Student: What surface of the target does this binder cover?

Tutor: The target is the bacterial endoribonuclease YoeB, and the binder, a nanobody, covers a mostly helical face where hydrophobic side chains lie among charged ones. Every structure and binding outcome here is predicted by computation rather than measured.

Student: Here are the sequences, each numbered sequentially, without an antibody numbering scheme.

Target: MAVLFPPRDDPARLIVLDEQVLADLTYWIRTEPRTAMRIVQLIEHASRDPLQGIGKPEPLKHRGADYWSRRITQEHRLVYLVRSDRVVFIQARYHY

Starting binder: EVQLVESGGGLVQAGGSLRLSCVASGITLSGTLIAWYRQPPGNERDWVATIIRGLKLNADSVKGRFTVSRDNAKNTLYLQMNSLEPEDTATYYCWDQKDDIWGQGTLVTVSS

Modelled complex:
């Protein structure tokens, strides 16, 4: 199930959150809420400019075309898929 | 000085509804993680619901029944509690993650 997170200024792309991202956010809220805040910040930045910005965006060529990651912490990554009309956030915990 | 004041608790019959408020002063709620916790009698505090920049998350035990929201103009966090059960009886607290500050709590008692 996906939750759309509305863009703030200029909606170039829709925000789609996979159920895994919602579960990961719940985990971070219970264990380290500052990390949950950072993940939401990364989602907002990636939805406006998926290929550059905070968190050292990197392509994940092993996952397939248009998969990207941004660094949450040294151990954890935000993984997302870039489409022409949307950004699909897949995972916000663990490292690939 | 950061202060959080909860209100809206009381006695309600099972199946009923209550709306709790947490009024903040000394901090702007829109710029912080703020959450609802509850402490049932004789038990530890447990997370209930959080709002982060518009994203609303709930504990499984209250999913579909409780809704967190925020009114930025009033600097107030809300918890709408529907379909209340006796197991929801607890003191409800709001918590500001940035300063690690708790309110004094508001008691909710759900009678069968």
């Amino acid at each position: 199930m996906a939750v759309l997170f509305p863009p703030r200024d200029d909606p170039a792309r829709l925000i789609v959150l996979d159920e895994q991202v919602l579960a990961d956010l719940t985990y971070w809220i219970r264990t380290e809420p500052r990390t949950a805040m950072r993940i939401v910040q990364l989602i907002e930045h990636a939805s406006r400019d998926p290929l550059q910005g905070i968190g050292k965006p990197e392509p994940l060529k092993h996952r397939g075309a248009d998969y990207w990651s941004r660094r949450i912490t040294q151990e954890h990554r935000l993984v997302y898929l870039v489409r022409s009309d949307r950004v699909v956030f897949i995972q916000a915990r663990y490292h690939y | 000085e950061v202060q959080l004041v909860e209100s809206g608790g009381g006695l309600v019959q099972a199946g009923g509804s209550l709306r709790l408020s947490c009024v903040a002063s000394g901090i702007t709620l829109s710029g912080t993680l703020i959450a609802w916790y509850r402490q049932p009698p004789g038990n530890e505090r447990d997370w209930v619901a959080t709002i982060i920049r518009g994203l609303k998350l709930n504990a499984d035990s209250v999913k579909g029944r409780f809704t967190v929201s925020r009114d930025n103009a009033k600097n107030t966090l809300y918890l709408q509690m529907n379909s209340l059960e006796p197991e929801d009886t607890a003191t409800y607290y709001c918590w500001d993650q940035k300063d690690d500050i708790w309110g004094q709590g508001t008691l909710v008692t759900v009678s069968s």

The best design so far is our template. In its CDR3, Gln97 rests against target Pro33 and Arg34. Does Gln97Val improve or worsen binding?

Tutor: Neither; it looks neutral in the prediction. Valine keeps both contacts and adds target Met37, while the backbones of binder residues 97 and 98 form hydrogen bonds to target Arg34. The extra contacts bring no evident benefit, so the template stays.

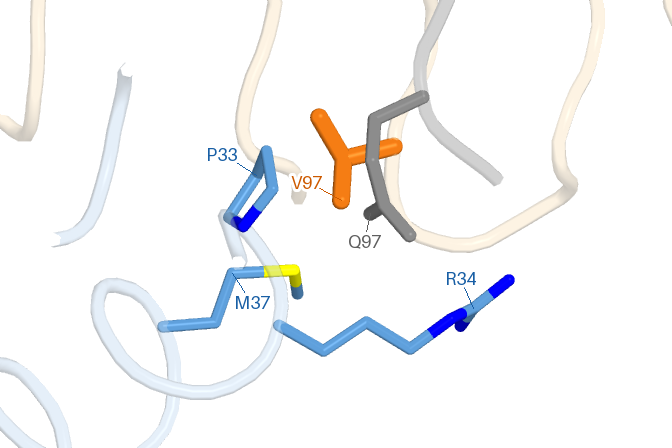
Gln97Val beside target Pro33, Arg34 and Met37, with the old side chain gray, the new one orange and target residues blue. Here and below, any dashes link polar atoms that lie close in one sampled model; some don't hold up in repeat predictions, and the text doesn't count them.

Student: Next door, binder Lys98 has no lasting contact with the target. Does Lys98Gln weaken the interaction?

Tutor: No, the interaction is predicted to tighten, and Lys98Gln joins the template. Glutamine makes no lasting contact either, so contacts don't explain the gain. Removing a positive charge near target Arg34 might help.

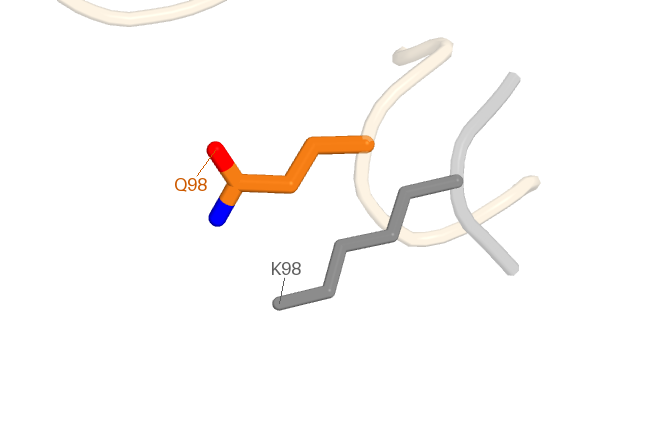
Lys98Gln, with no target residue near enough to draw.

Student: In CDR1, binder Leu33 lies against target Pro33 and Met37. Does Leu33Glu raise, lower or preserve binding?

Tutor: It lowers predicted binding sharply, and no reliable binding arrangement emerges. A carboxylate probably pays dearly for shedding water against these nonpolar side chains.

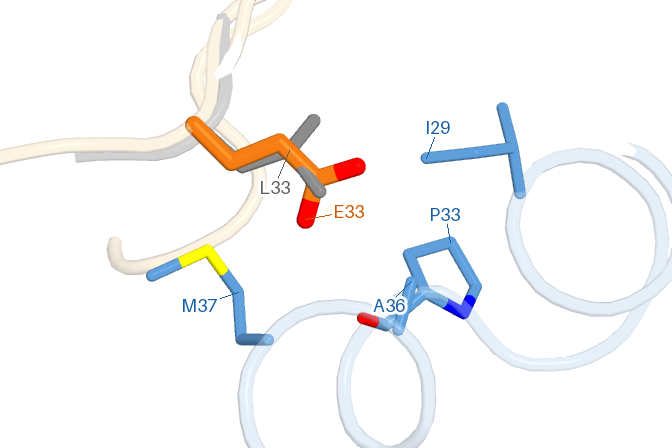
Leu33Glu overlaid near target Ile29, Pro33, Ala36 and Met37.

Student: Leu33Val keeps the side chain facing target Pro33 and Met37 hydrophobic. Should it be avoided?

Tutor: Yes, computed binding drops steeply. The nanobody sits differently, with valine only grazing target Leu22. Hydrophobicity alone seems insufficient: valine is shorter and branches closer to the backbone.

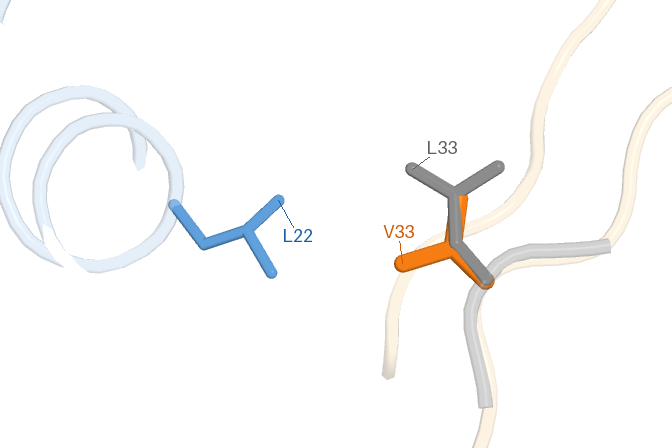
Leu33Val overlaid near target Leu22.

Student: Leu33Asn offers the same two target residues an amide of roughly leucine's size. Would this variant outcompete the template?

Tutor: No, it is expected to lose by a wide margin, and its placement is uncertain. A similar outline apparently cannot replace leucine's nonpolar surface.

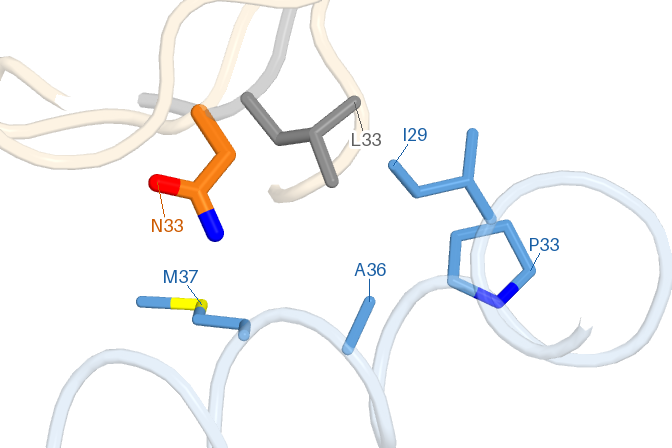
Leu33Asn with target Ile29, Pro33, Ala36 and Met37.

Student: In CDR2, binder Leu57 touches target Leu25. Does Leu57Gly make the nanobody bind better?

Tutor: No, it is predicted to bind far worse, with no dependable model of the complex. Glycine removes the side chain and loosens the backbone, and either could be costly.

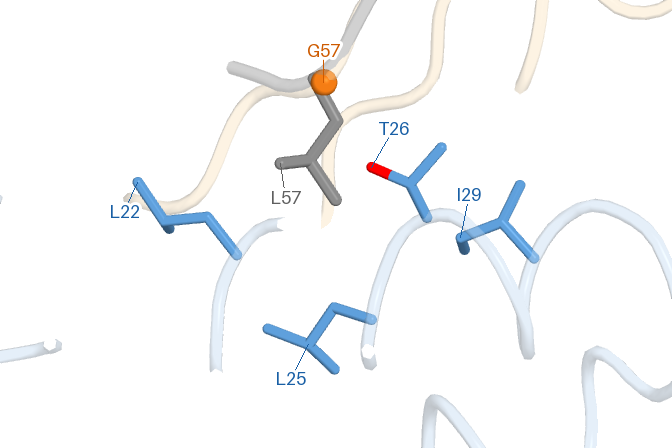
Leu57Gly overlaid near target Leu22, Leu25, Thr26 and Ile29.

Student: Back at binder Leu33, against target Pro33 and Met37, can you tell me whether Leu33Ile improves or worsens binding?

Tutor: It worsens modelled binding. Isoleucine retains target Met37 but loses target Pro33. Since it has the same atoms as leucine, the position of the branch probably matters.

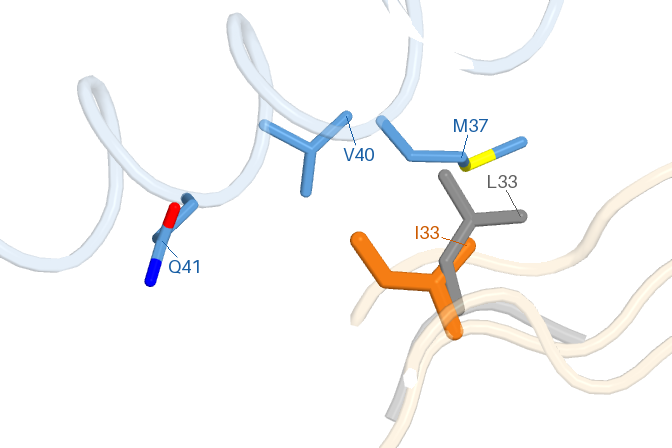
Leu33Ile overlaid near target Met37, Val40 and Gln41.

Student: Binder Leu55, in CDR2, meets Leu17 on a target strand. Does Leu55Val weaken the interaction?

Tutor: Yes, the predicted interaction weakens greatly, and the nanobody cannot be placed with confidence. Valine may be too short to reach that strand.

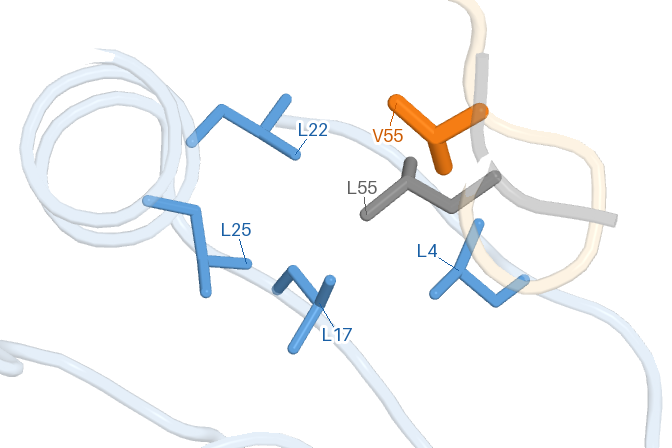
Leu55Val with target Leu4, Leu17, Leu22 and Leu25.

Student: Binder Arg53, also in CDR2, lies along target Val40 and Glu44, forming a salt bridge with the latter. Does Arg53Ile raise, lower or preserve binding?

Tutor: It lowers computed binding a great deal, leaving no trustworthy arrangement. Isoleucine offers hydrocarbon but cannot pair with glutamate, so the loss of charge and reach is the likely cause.

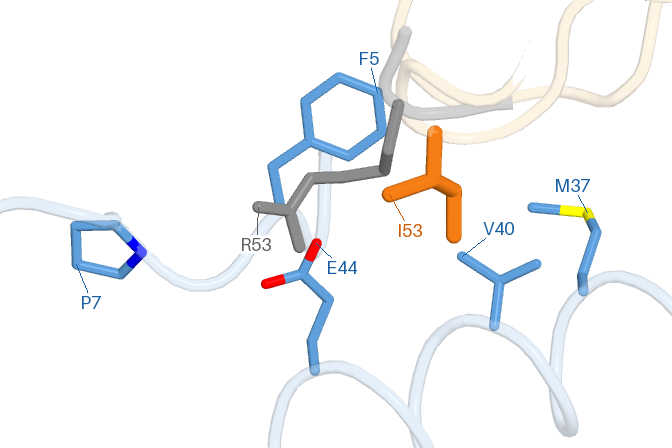
Arg53Ile with target Met37, Val40 and Glu44.

Student: In this template, binder Gln97 only brushes target Pro33, Arg34 and Met37. Should Gln97Ala be avoided?

Tutor: Yes, predicted binding drops. Alanine settles against target Met37 alone. Glutamine's length or polar tip may contribute more than its light contacts suggest.

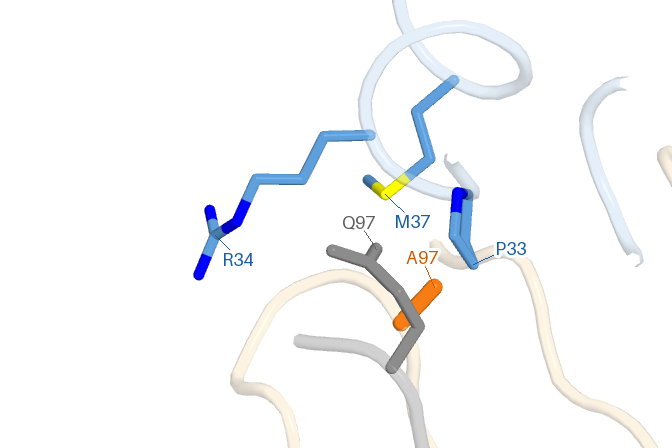
Gln97Ala with target Pro33, Arg34 and Met37.

Student: Leu55Met lengthens the binder side chain that meets target Leu17. Would that variant outcompete the template?

Tutor: No, on the prediction it would plausibly lose. Methionine keeps target Leu17 and adds target Phe5, so lost contact is not the explanation. Its more flexible chain may cost more to hold still, or fit less snugly.

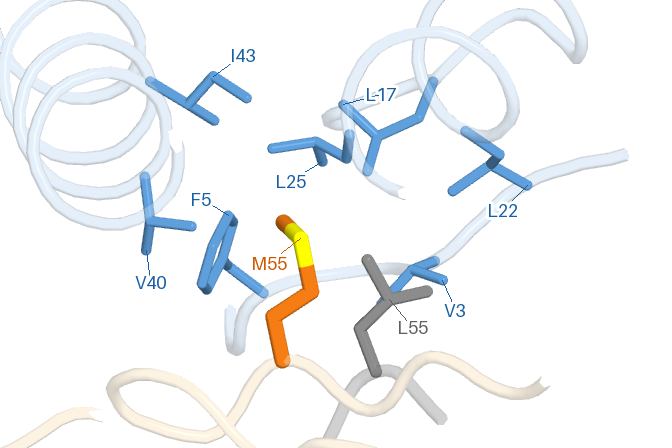
Leu55Met with target Phe5, Leu17 and their neighbors.

Student: Binder Ile52, in CDR2, sits against target Val40. Does Ile52Val make it bind better?

Tutor: Yes, predicted binding goes up, and the template now carries Ile52Val with Lys98Gln. Valine still touches target Val40, so the contacts don't reveal why. Trimming one carbon may ease a tight fit.

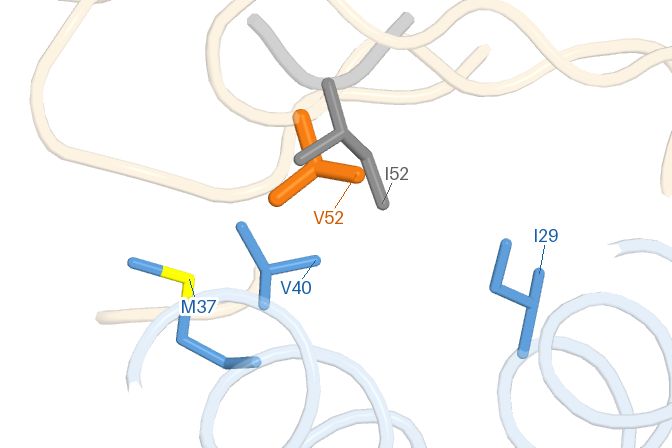
Ile52Val with target Ile29, Met37 and Val40.

Student: Binder Gln97 now rests on target Pro33 and Arg34. Does Gln97Val improve or worsen binding in this template?

Tutor: It worsens modelled binding severely. Valine keeps target Pro33 but loses Arg34, and the earlier backbone hydrogen bonds do not appear, although binder Leu33 picks up target Met37. The same mutation looks neutral in the starting design, so its effect seems to depend on Lys98Gln, Ile52Val or both.

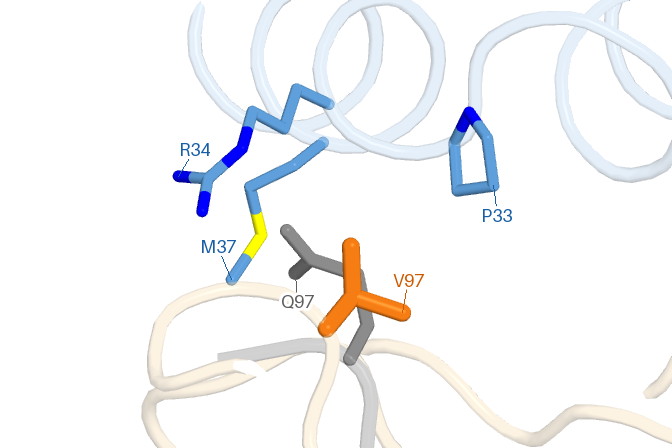
Gln97Val with target Pro33, Arg34 and Met37.

Student: Binder Leu57 currently contacts target Leu25 and Ile29. Does Leu57Asn weaken the interaction?

Tutor: Yes, it is predicted to weaken it drastically, and no convincing complex forms. A polar amide is probably a poor partner for those two aliphatic side chains.

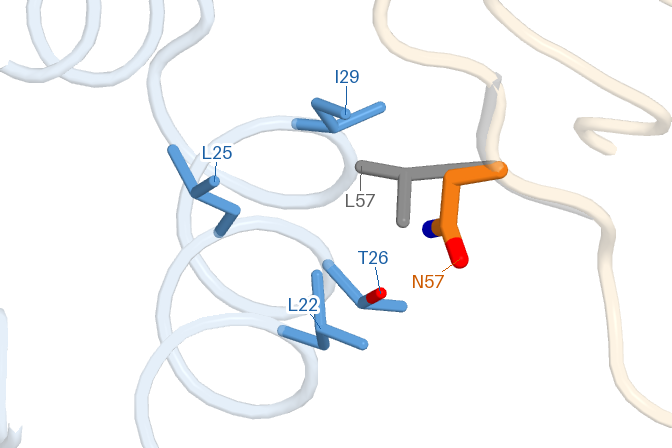
Leu57Asn overlaid near target Leu22, Leu25, Thr26 and Ile29.

Student: Leu57Phe presents an aromatic ring to target Leu25 and Ile29 instead. Does it raise, lower or preserve binding?

Tutor: It raises predicted binding, and the mutation enters the template. Phenylalanine keeps both contacts and adds target Thr26, while binder Leu55 gains target Leu4. A broader nonpolar surface likely covers this helix better, which also fits the glycine and asparagine results.

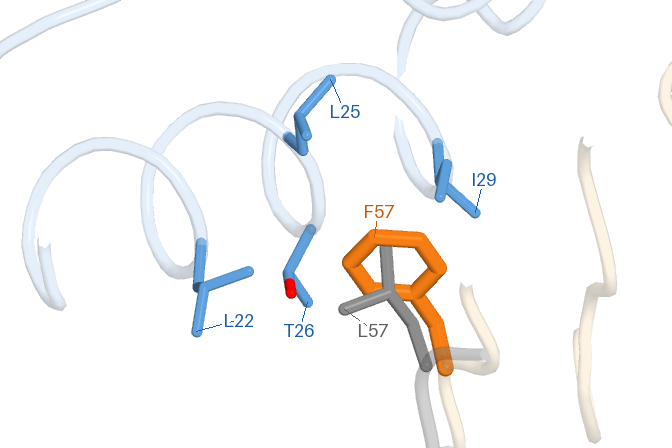
Leu57Phe with target Leu22, Leu25, Thr26 and Ile29.

Student: Binder Leu33 now touches just target Pro33. Should Leu33Pro be avoided?

Tutor: Yes, computed binding falls a long way. The new proline touches target Pro33 and Met37, but the nanobody shifts. Binder Val52 and Arg53 gain target Met37, and binder Leu55 gains target Val40. Meanwhile binder Phe57, Trp95 and Gln97 lose target Thr26, Pro33 and Arg34, respectively. Proline's constrained backbone and missing amide hydrogen may distort this segment, unsettling contacts in the other loops.

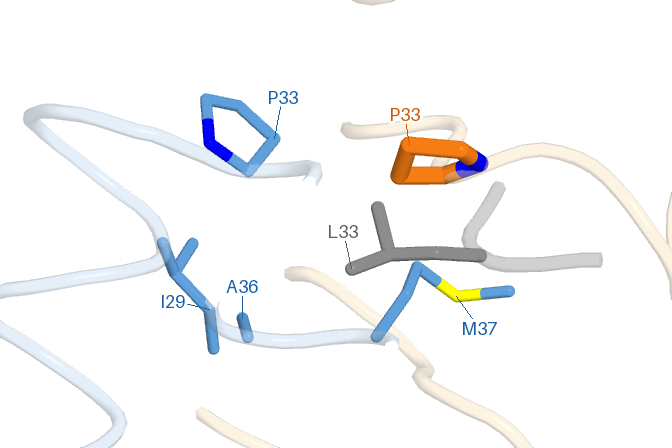
Leu33Pro with target Ile29, Pro33, Ala36 and Met37.

Student: Which design comes out best overall?

Tutor: The one carrying Ile52Val, Leu57Phe and Lys98Gln. It is predicted to bind far better than the start, with a confidently modelled interface.

Final binder: EVQLVESGGGLVQAGGSLRLSCVASGITLSGTLIAWYRQPPGNERDWVATIVRGLKFNADSVKGRFTVSRDNAKNTLYLQMNSLEPEDTATYYCWDQQDDIWGQGTLVTVSS

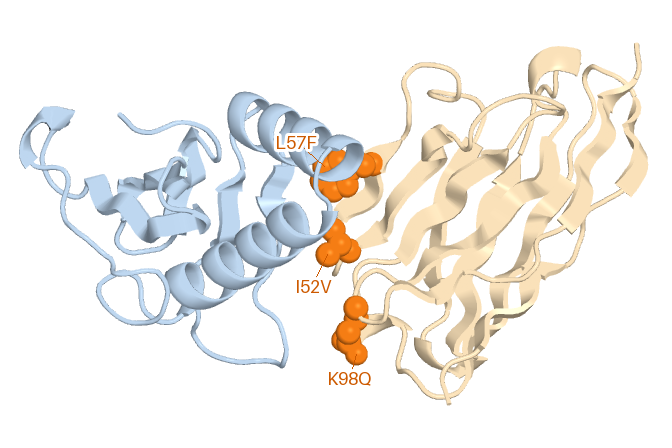
The final complex, with the target pale blue, the binder pale orange and the side chains changed by Ile52Val, Leu57Phe and Lys98Gln as orange spheres.

Student: So what does this target want from a binder?

Tutor: The predictions favor well-fitted hydrophobic side chains alongside a salt bridge. In the binder's CDR2, that means a broad ring at 57 over target Leu25, Thr26 and Ile29, leucine at 55 against target Leu4 and Leu17, a compact valine at 52 on target Val40, and arginine at 53 paired with target Glu44.

Binder Leu33, Trp95 and Gln97 gather around target Pro33, and glutamine is preferred to lysine at binder position 98. Framework Trp47 covers target Thr26, Ile29 and Arg30, and binder Thr50 also meets Ile29, though no variant tests that threonine or either tryptophan.

The predictions disfavor polar replacements at binder positions 33 and 57, glycine at 57, proline at 33, and giving up the arginine at 53 or, in the later templates, the glutamine at 97. At 33 and 55, they favor leucine's particular shape over every other hydrophobic side chain tried.